Researcher: The target is a bacterial thiamine-binding protein domain-containing protein, possibly just one domain of it: MPKVVAEVSIVPVGTKDTGVSRFVAAAIKALAQVAETQGLRYQVGPMGTAIEGDLDAVWQAVRAMQEAVIAEGAQRILTTLRIDDRRDKPENLERKVRAVAEQGAPIERR

The starting binder is this nanobody: EVQLVESGGGVVQPGGSLRLSCVASRISVSKSIMAWYRQTPGNQRDWLATIWIDASTKYADSVKGRFTVSRDNAKNTVYLQMNSLRPEDTALYYCRDNVRGYWGQGTLVTVSS

The predicted pose of the binder on its target:
Amino acid sequence: MPKVVAEVSIVPVGTKDTGVSRFVAAAIKALAQVAETQGLRYQVGPMGTAIEGDLDAVWQAVRAMQEAVIAEGAQRILTTLRIDDRRDKPENLERKVRAVAEQGAPIERR
Amino acid sequence: EVQLVESGGGVVQPGGSLRLSCVASRISVSKSIMAWYRQTPGNQRDWLATIWIDASTKYADSVKGRFTVSRDNAKNTVYLQMNSLRPEDTALYYCRDNVRGYWGQGTLVTVSS
């Protein structure tokens, strides 16, 4: 079954604290638990989290992430989700980065 | 289709206790993130408690210390033990699968003297 690649960011809005780390940690905990039971791979990045796996599992993971942020006390949440569902050729996180590198782009700097 | 069926609601005096049950079908409660919510007329559903896949739990401040969420994986059932009930706990109580987004039909709890 073809896998999708997605990127999600969840931002609580209107919190008294400008730091969001505990909300992000709760979201990642939920993602990790869904990923273990449903075979997702993920990478936490500075601006969001990349997820690879079955389309239905990705939707379920994002739902669980948002509910985990609500359980931390967030009363308003902005969730951004992008899904690359490529059905003409298999895709994964490594293949996306490799395709950009094959075009000569520098993909990593120190 | 996933079904969640709550039971155990009823009328109880202040200070009393009830145990709510949520029996799931077509999902395994041990492989999902399960939660309890409640709703009073004219208000949104309020989150109360979550039991995670790893069995850890989290509670809303309004019920912490009085309510306990648990599960019995062999019976595919999630419980909410409610102690020291107060009139403001009167509500319709819902079980939810927070992974798949399914809700139960709710069970009514009335706390009155």
């Amino acid at each position: 079954m073809p896998k999708v690649v997605a990127e999600v960011s969840i931002v609580p809005v209107g919190t008294k604290d400008t730091g969001v780390s505990r909300f992000v940690a709760a979201a990642i905990k939920a993602l990790a638990q869904v990923a273990e039971t449903q075979g997702l791979r993920y990478q936490v990045g500075p601006m969001g989290t990349a997820i690879e796996g079955d389309l239905d599992a990705v939707w379920q993971a994002v739902r669980a992430m948002q509910e985990a942020v609500i359980a931390e006390g967030a009363q308003r949440i902005l969730t951004t989700l992008r899904i690359d569902d490529r059905r003409d050729k298999p895709e994964n996180l490594e293949r996306k980065v490799r395709a950009v590198a094959e075009q000569g782009a520098p993909i990593e700097r120190r | 289709e996933v079904q969640l069926v709550e039971s155990g609601g009823g009328v109880v005096q202040p200070g009393g206790s009830l145990r709510l049950s949520c029996v799931a079908s077509r999902i395994s409660v041990s492989k999902s993130i399960m939660a309890w919510y409640r709703q009073t007329p004219g208000n949104q559903r309020d989150w109360l408690a979550t039991i995670w896949i790893d069995a850890s739990t989290k509670y809303a401040d309004s019920v912490k210390g009085r309510f306990t969420v648990s599960r019995d994986n062999a019976k595919n059932t999630v419980y909410l033990q409610m102690n020291s009930l107060r009139p403001e706990d009167t509500a319709l109580y819902y079980c939810r699968d927070n992974v798949r987004g399914y809700w139960g039909q709710g069970t009514l709890v009335t706390v009155s003297s």

Where does it sit?

Modeller: On two helical stretches of the target, Lys29 to Gln38 and Gln60 to Glu72, which mix small hydrophobic residues with polar and charged ones. The binder's CDR1 and CDR2 mainly face the first, and CDR3 mainly the second. Numbering is sequential along each chain, with no antibody scheme. All structures and binding effects here are computed, not measured in a laboratory.

Researcher: Each mutant changes only the binder and is compared with the reference, the best design so far. How does I53S+K58Y do? In CDR2, Ile53 packs against the target's Gln33 and Thr37 and makes a backbone hydrogen bond to Gln33, while Lys58 forms a salt bridge with its Glu72.

Modeller: The pair is predicted to be very harmful, and no reliable pose emerges. Serine offers less packing surface and tyrosine has no positive charge, so either could be responsible.

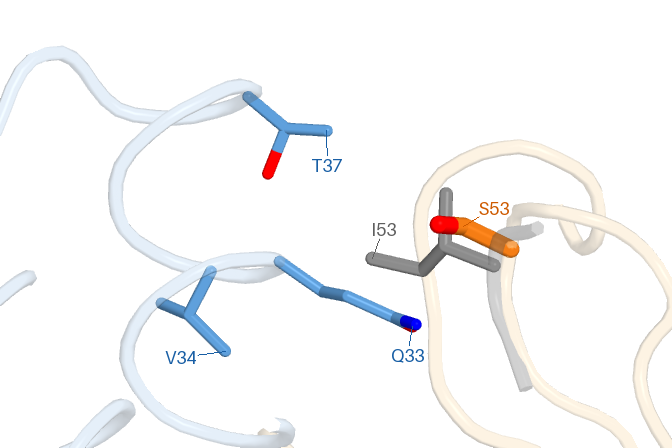
I53S overlaid on the reference pose near target Gln33, Val34 and Thr37, with the old side chain gray, the new one orange and target residues blue. Throughout, dashed lines are the polar contacts of just the one model drawn; the description keeps to bonds found in a majority of the models.

Researcher: What about W52Y? Trp52, in CDR2, lies against the target's Lys29, Ala30, Gln33 and Ala68.

Modeller: It is predicted to be helpful and becomes the reference. Tyr52 retains only Ala68, but the binder's Asp54 gains a salt bridge to Lys29 and packing on Gln33, and its Lys31 reaches the target's Thr37. Lys58 loses its packing on Glu72 but keeps the salt bridge. The smaller ring may let its neighbours settle closer.

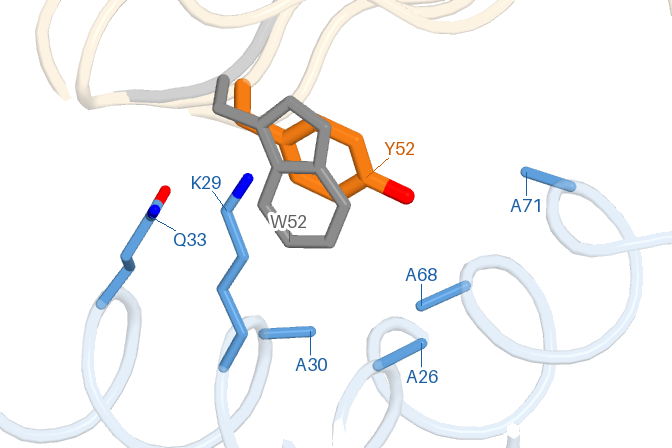
W52Y with target Lys29, Ala30, Gln33 and Ala68.

Researcher: And I53N? Ile53 now touches only the target's Gln33, through packing and its backbone hydrogen bond.

Modeller: This mutant is predicted to bind far more weakly, with no dependable pose. Asparagine is similar in size but polar, which suggests that the position needs a hydrophobic side chain.

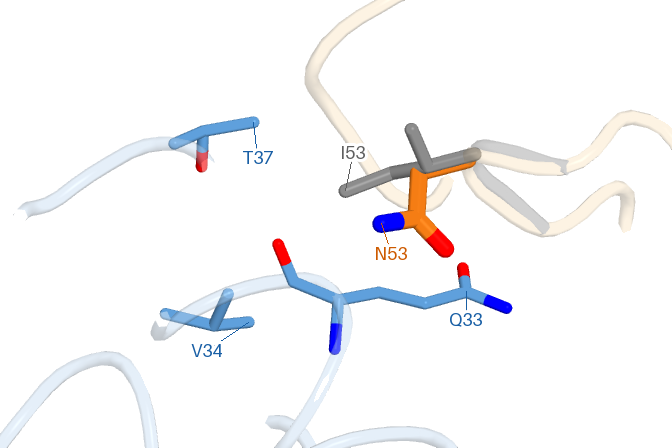
I53N overlaid on the reference pose beside target Gln33, Val34 and Thr37.

Researcher: D54E+K58R keeps both CDR2 charges. Asp54 pairs with the target's Lys29 and both hydrogen-bonds to and packs against Gln33, while Lys58 pairs with Glu72. What happens?

Modeller: The combination is computed to be unfavorable. Glu54 keeps only the Gln33 hydrogen bond. Arg58 still pairs with Glu72, but also comes close to the positive Lys29. The binder's Tyr52 gains Gln33, while its Lys31 and Arg100 lose contacts. The larger side chains may fit this charge pattern poorly, though their effects can't be separated.

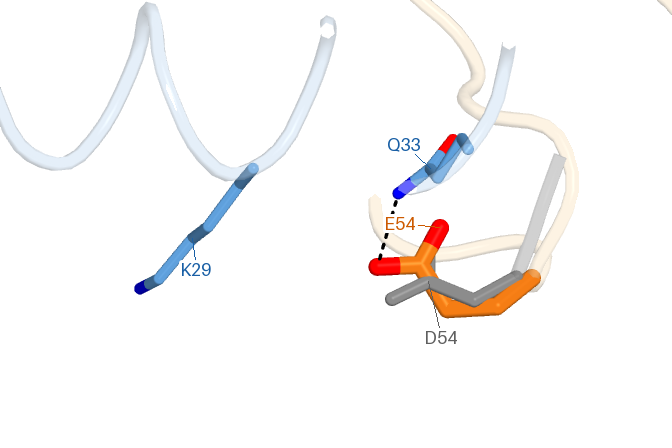
D54E next to target Lys29 and Gln33.

Researcher: How about V99T in CDR3? Val99 rests on the target's Val34 and Gln60, and its backbone hydrogen-bonds to Arg63.

Modeller: That is predicted to be deleterious. Thr99 holds on to Gln60 and Arg63 but loses Val34. Replacing a methyl with a hydroxyl preserves the shape, yet probably puts a polar group where Val34 prefers carbon.

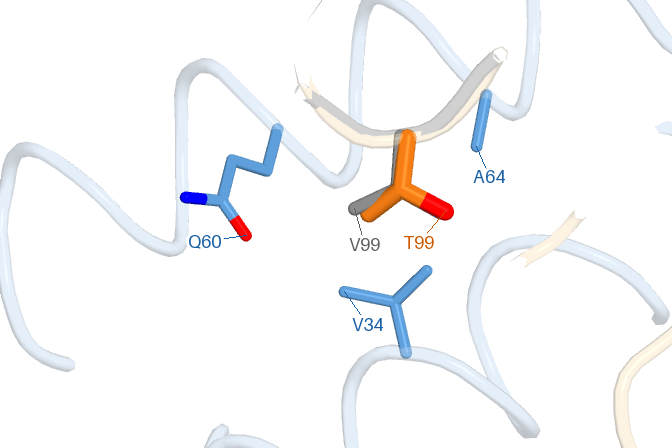
V99T among target Val34, Gln60 and Ala64.

Researcher: What does N98W+R100S do to CDR3? Asn98 packs against the target's Glu67, and Arg100 makes a backbone hydrogen bond to its Arg63.

Modeller: The mutant is predicted to bind more tightly, so both changes carry forward. Trp98 spreads over Ala64, Glu67, Ala68 and Ala71, while Ser100 only grazes Arg63. The binder's Tyr52 shifts from Ala68 to Lys29 and Gln33, and its Ile53 regains Thr37, although the Asp54 salt bridge and Val99's contact with Val34 go. The target's alanines plausibly leave a flat hydrophobic patch for the large ring, but removing a positive charge near Arg63 could also contribute.

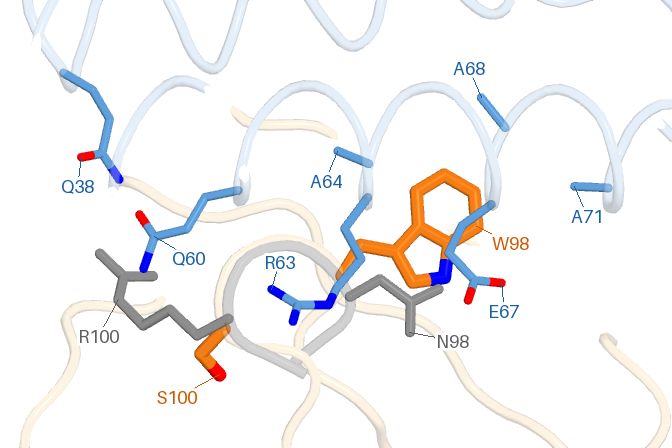
N98W+R100S with target Arg63, Ala64, Glu67, Ala68 and Ala71.

Researcher: Consider I33T+V99S. The binder's Ile33, in CDR1, sits on the target's Ala30, and Val99 still touches Gln60 and Arg63.

Modeller: Together they are computed to be strongly unfavorable, leaving no trustworthy pose. Both swap hydrocarbon for a smaller, hydroxyl-bearing side chain. Lost packing is a likely cause, though the share of each is unknown.

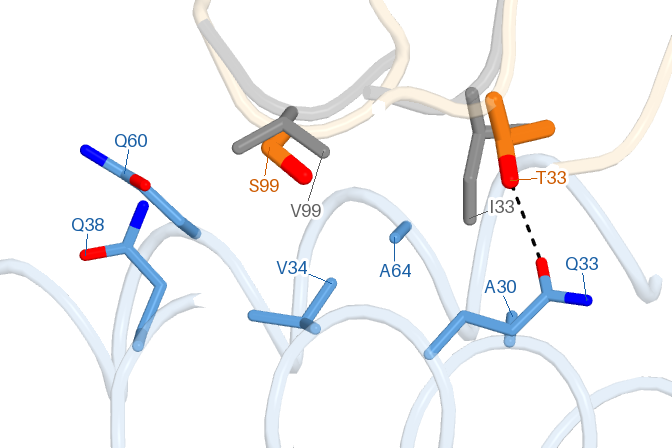
I33T+V99S near target Ala30, Gln33, Val34 and Gln60.

Researcher: And I53V+G101W? Ile53 contacts the target's Gln33 and Thr37, while Gly101, in CDR3, hardly reaches its Arg63.

Modeller: This mutant is predicted to bind more weakly. Val53 keeps the same partners, Trp101 lies against Arg63, and the binder's Ile33 and Arg96 add packing on Gln33 and Glu67, respectively. The contacts don't explain the decline. Losing glycine's flexibility or isoleucine's extra carbon might matter.

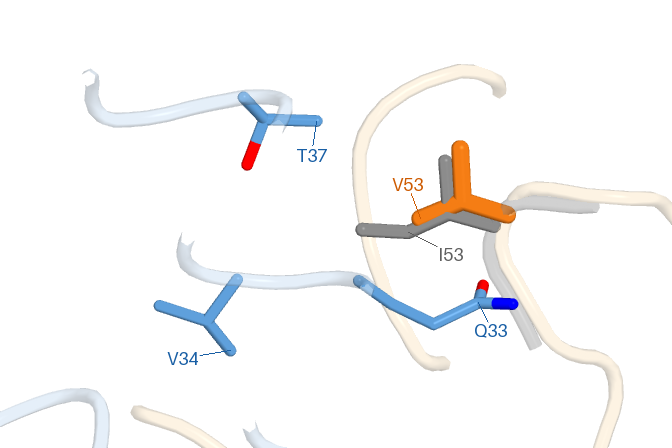
I53V beside target Gln33, Val34 and Thr37.

Researcher: What of Y52R+K58D? Tyr52 leans on the target's Lys29 and Gln33, and Lys58 has its salt bridge to Glu72.

Modeller: The pair is predicted to be highly deleterious, with no credible pose. In the reference arrangement, Arg52 would face the positive Lys29 and Asp58 the negative Glu72, so repulsion is plausible at both places.

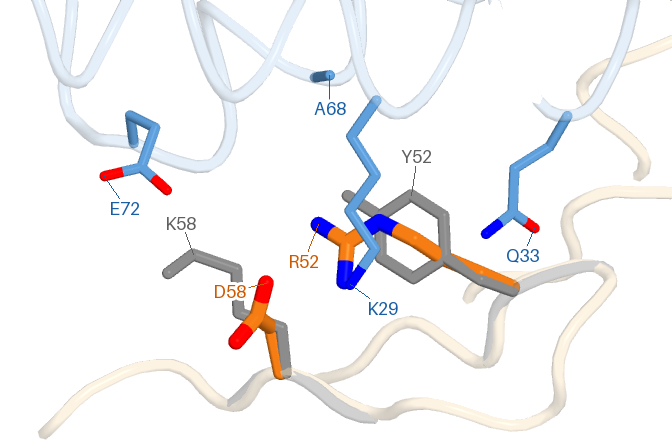
Y52R+K58D overlaid on the reference pose with target Lys29, Gln33, Ala68 and Glu72.

Researcher: How does W98I+S100R fare? Trp98 covers the target's Ala64, Glu67, Ala68 and Ala71, and Ser100 brushes its Arg63.

Modeller: It is predicted to be very harmful. Ile98 reaches Ala64 and Glu67 but leaves Ala68 and Ala71, and Arg100 only skims Gln38, Gln60 and Arg63. Earlier references also carry Arg100, so I suspect position 98, where isoleucine lacks the ring's breadth. The two changes aren't separated, however.

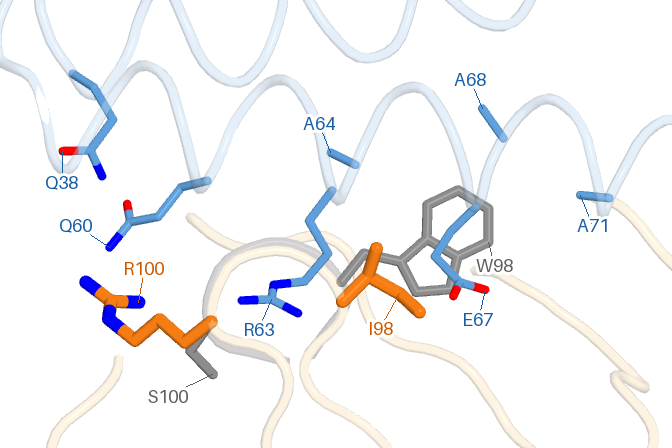
W98I+S100R with target Gln60, Arg63, Ala64, Glu67, Ala68 and Ala71.

Researcher: What about K31Q in CDR1, where Lys31 packs against the target's Thr37?

Modeller: That is predicted to be neutral, and the reference keeps its lysine. Gln31 makes only glancing contact with Thr37, so this interaction probably contributes little.

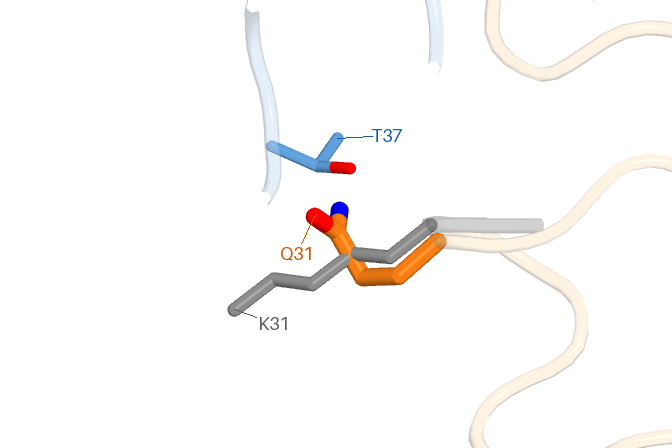
K31Q near target Thr37.

Researcher: And D54Y? Asp54 packs against the target's Gln33 and hydrogen-bonds to it through both backbone and side chain.

Modeller: The change is computed to be unfavorable. Tyr54 keeps the backbone bond and the packing, and it adds packing and a hydrogen bond with the target's Glu36, while the binder's Tyr52 picks up Ala30. The side-chain bond to Gln33 disappears, though. Aspartate's short reach and negative charge near Lys29 may be worth more than the additions.

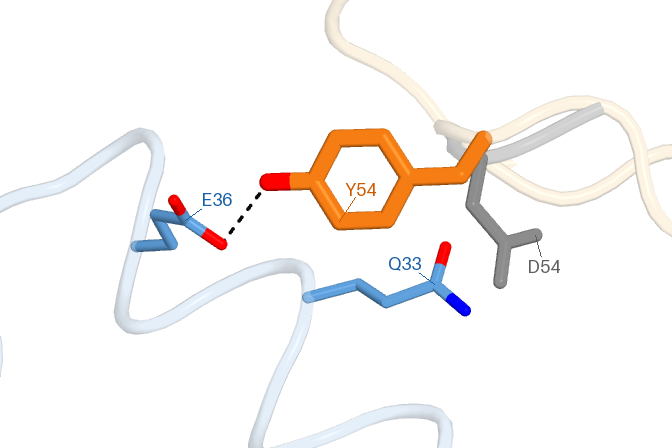
D54Y with target Gln33 and Glu36.

Researcher: What happens with Y52D+G101P? Tyr52 rests on the target's Lys29 and Gln33, and Gly101 is in marginal contact with its Arg63.

Modeller: The mutant is predicted to bind much more weakly, and its pose is uncertain. Aspartate could complement Lys29 but gives up the ring, while proline restricts the CDR3 backbone. Either might account for the loss.

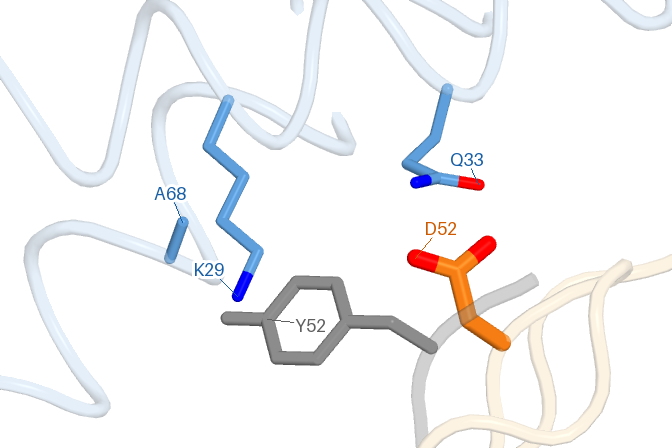
Y52D among target Lys29, Gln33 and Ala68.

Researcher: How about S28T+V99E? Ser28, in CDR1, has no stable target contact. Val99 packs against the target's Gln60 and makes a backbone hydrogen bond to Arg63.

Modeller: This pair is predicted to be beneficial and becomes the reference. Thr28 still has no stable partner. Glu99 gives up the backbone bond but packs on both Val34 and Gln60. Unlike threonine or serine, glutamate may offer carbon to Val34 while holding its polar end farther out. Its charge could also suit nearby Arg63, although no salt bridge appears. An indirect effect of Thr28 remains possible.

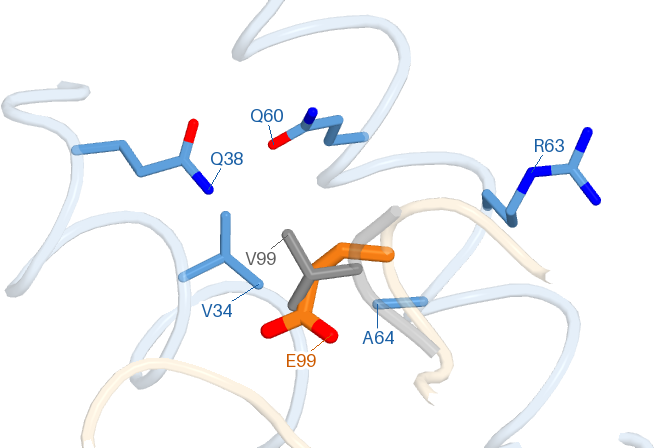
V99E with target Val34, Gln38, Gln60 and Arg63.

Researcher: And Y52K, with Tyr52 still against the target's Lys29 and Gln33?

Modeller: It is computed to be strongly unfavorable, and no convincing pose results. Lysine removes the ring and would bring a like charge toward Lys29. Together with the arginine and aspartate mutants, this suggests that position 52 needs an uncharged aromatic.

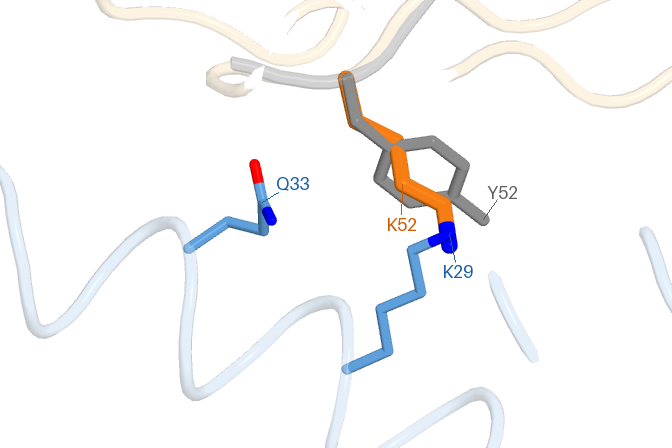
Y52K overlaid on the reference pose beside target Lys29 and Gln33.

Researcher: What does W98N do? Trp98 still spans the target's Ala64, Glu67, Ala68 and Ala71.

Modeller: Restoring the original asparagine is predicted to be severely deleterious, with no reliable pose. A small amide probably can't cover the alanine patch. This isolates tryptophan's value in the present design. The starting nanobody does dock with Asn98, so the size of the penalty likely depends on the other changes.

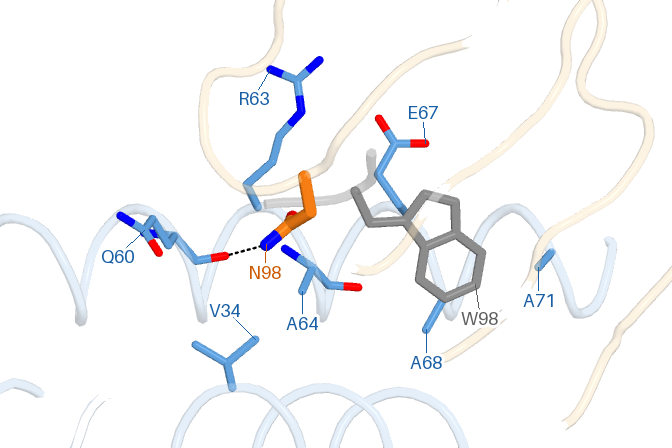
W98N with target Ala64, Glu67, Ala68 and Ala71.

Researcher: Which design is best overall?

Modeller: The one carrying S28T+W52Y+N98W+V99E+R100S. It is predicted to bind far more tightly than the start, with a confidently modelled interface. Its sequence is: EVQLVESGGGVVQPGGSLRLSCVASRITVSKSIMAWYRQTPGNQRDWLATIYIDASTKYADSVKGRFTVSRDNAKNTVYLQMNSLRPEDTALYYCRDWESGYWGQGTLVTVSS

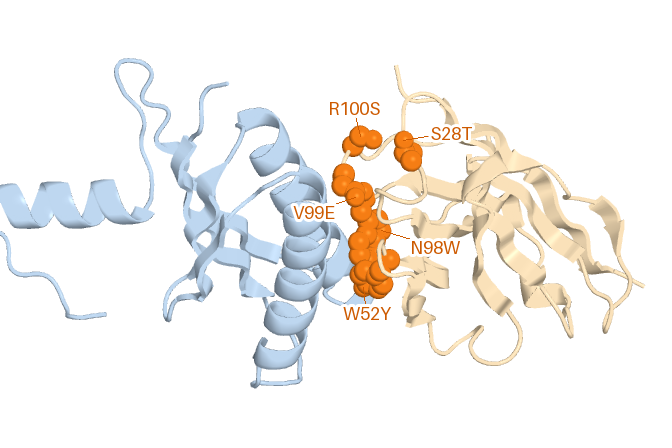
The whole final complex, with the target pale blue, the binder pale orange and side chains that differ from the start as orange spheres.

Researcher: So what does this target want from a binder?

Modeller: The predictions favor a broad aromatic, Trp98, over the target's Ala64, Ala68 and Ala71, and a smaller one, Tyr52, against its Lys29 and Gln33. Around target Gln33, they favor hydrophobic Ile53 and the short, hydrogen-bonding Asp54. Binder position 99 seems to need carbon that can pack against Val34 and Gln60, as glutamate supplies.

The binder's Lys58 and Arg96 provide positive partners for the target's Glu72 and Glu67. Its Ile33 covers Ala30, framework Trp47 covers Ala71, and Ser56 hydrogen-bonds to Lys29. None of those is changed alone, so their individual weight is uncertain. Position 31 tolerates glutamine.

The predictions argue against charge at 52, polar side chains at 53, larger ones at 54, smaller ones at 98 and short hydroxyl-bearing ones at 99. Replacing Lys58 or Gly101 also looks risky, though that evidence comes only from paired changes. Extra contacts alone don't ensure tighter predicted binding; the side chain has to suit the size and chemistry of the patch it faces.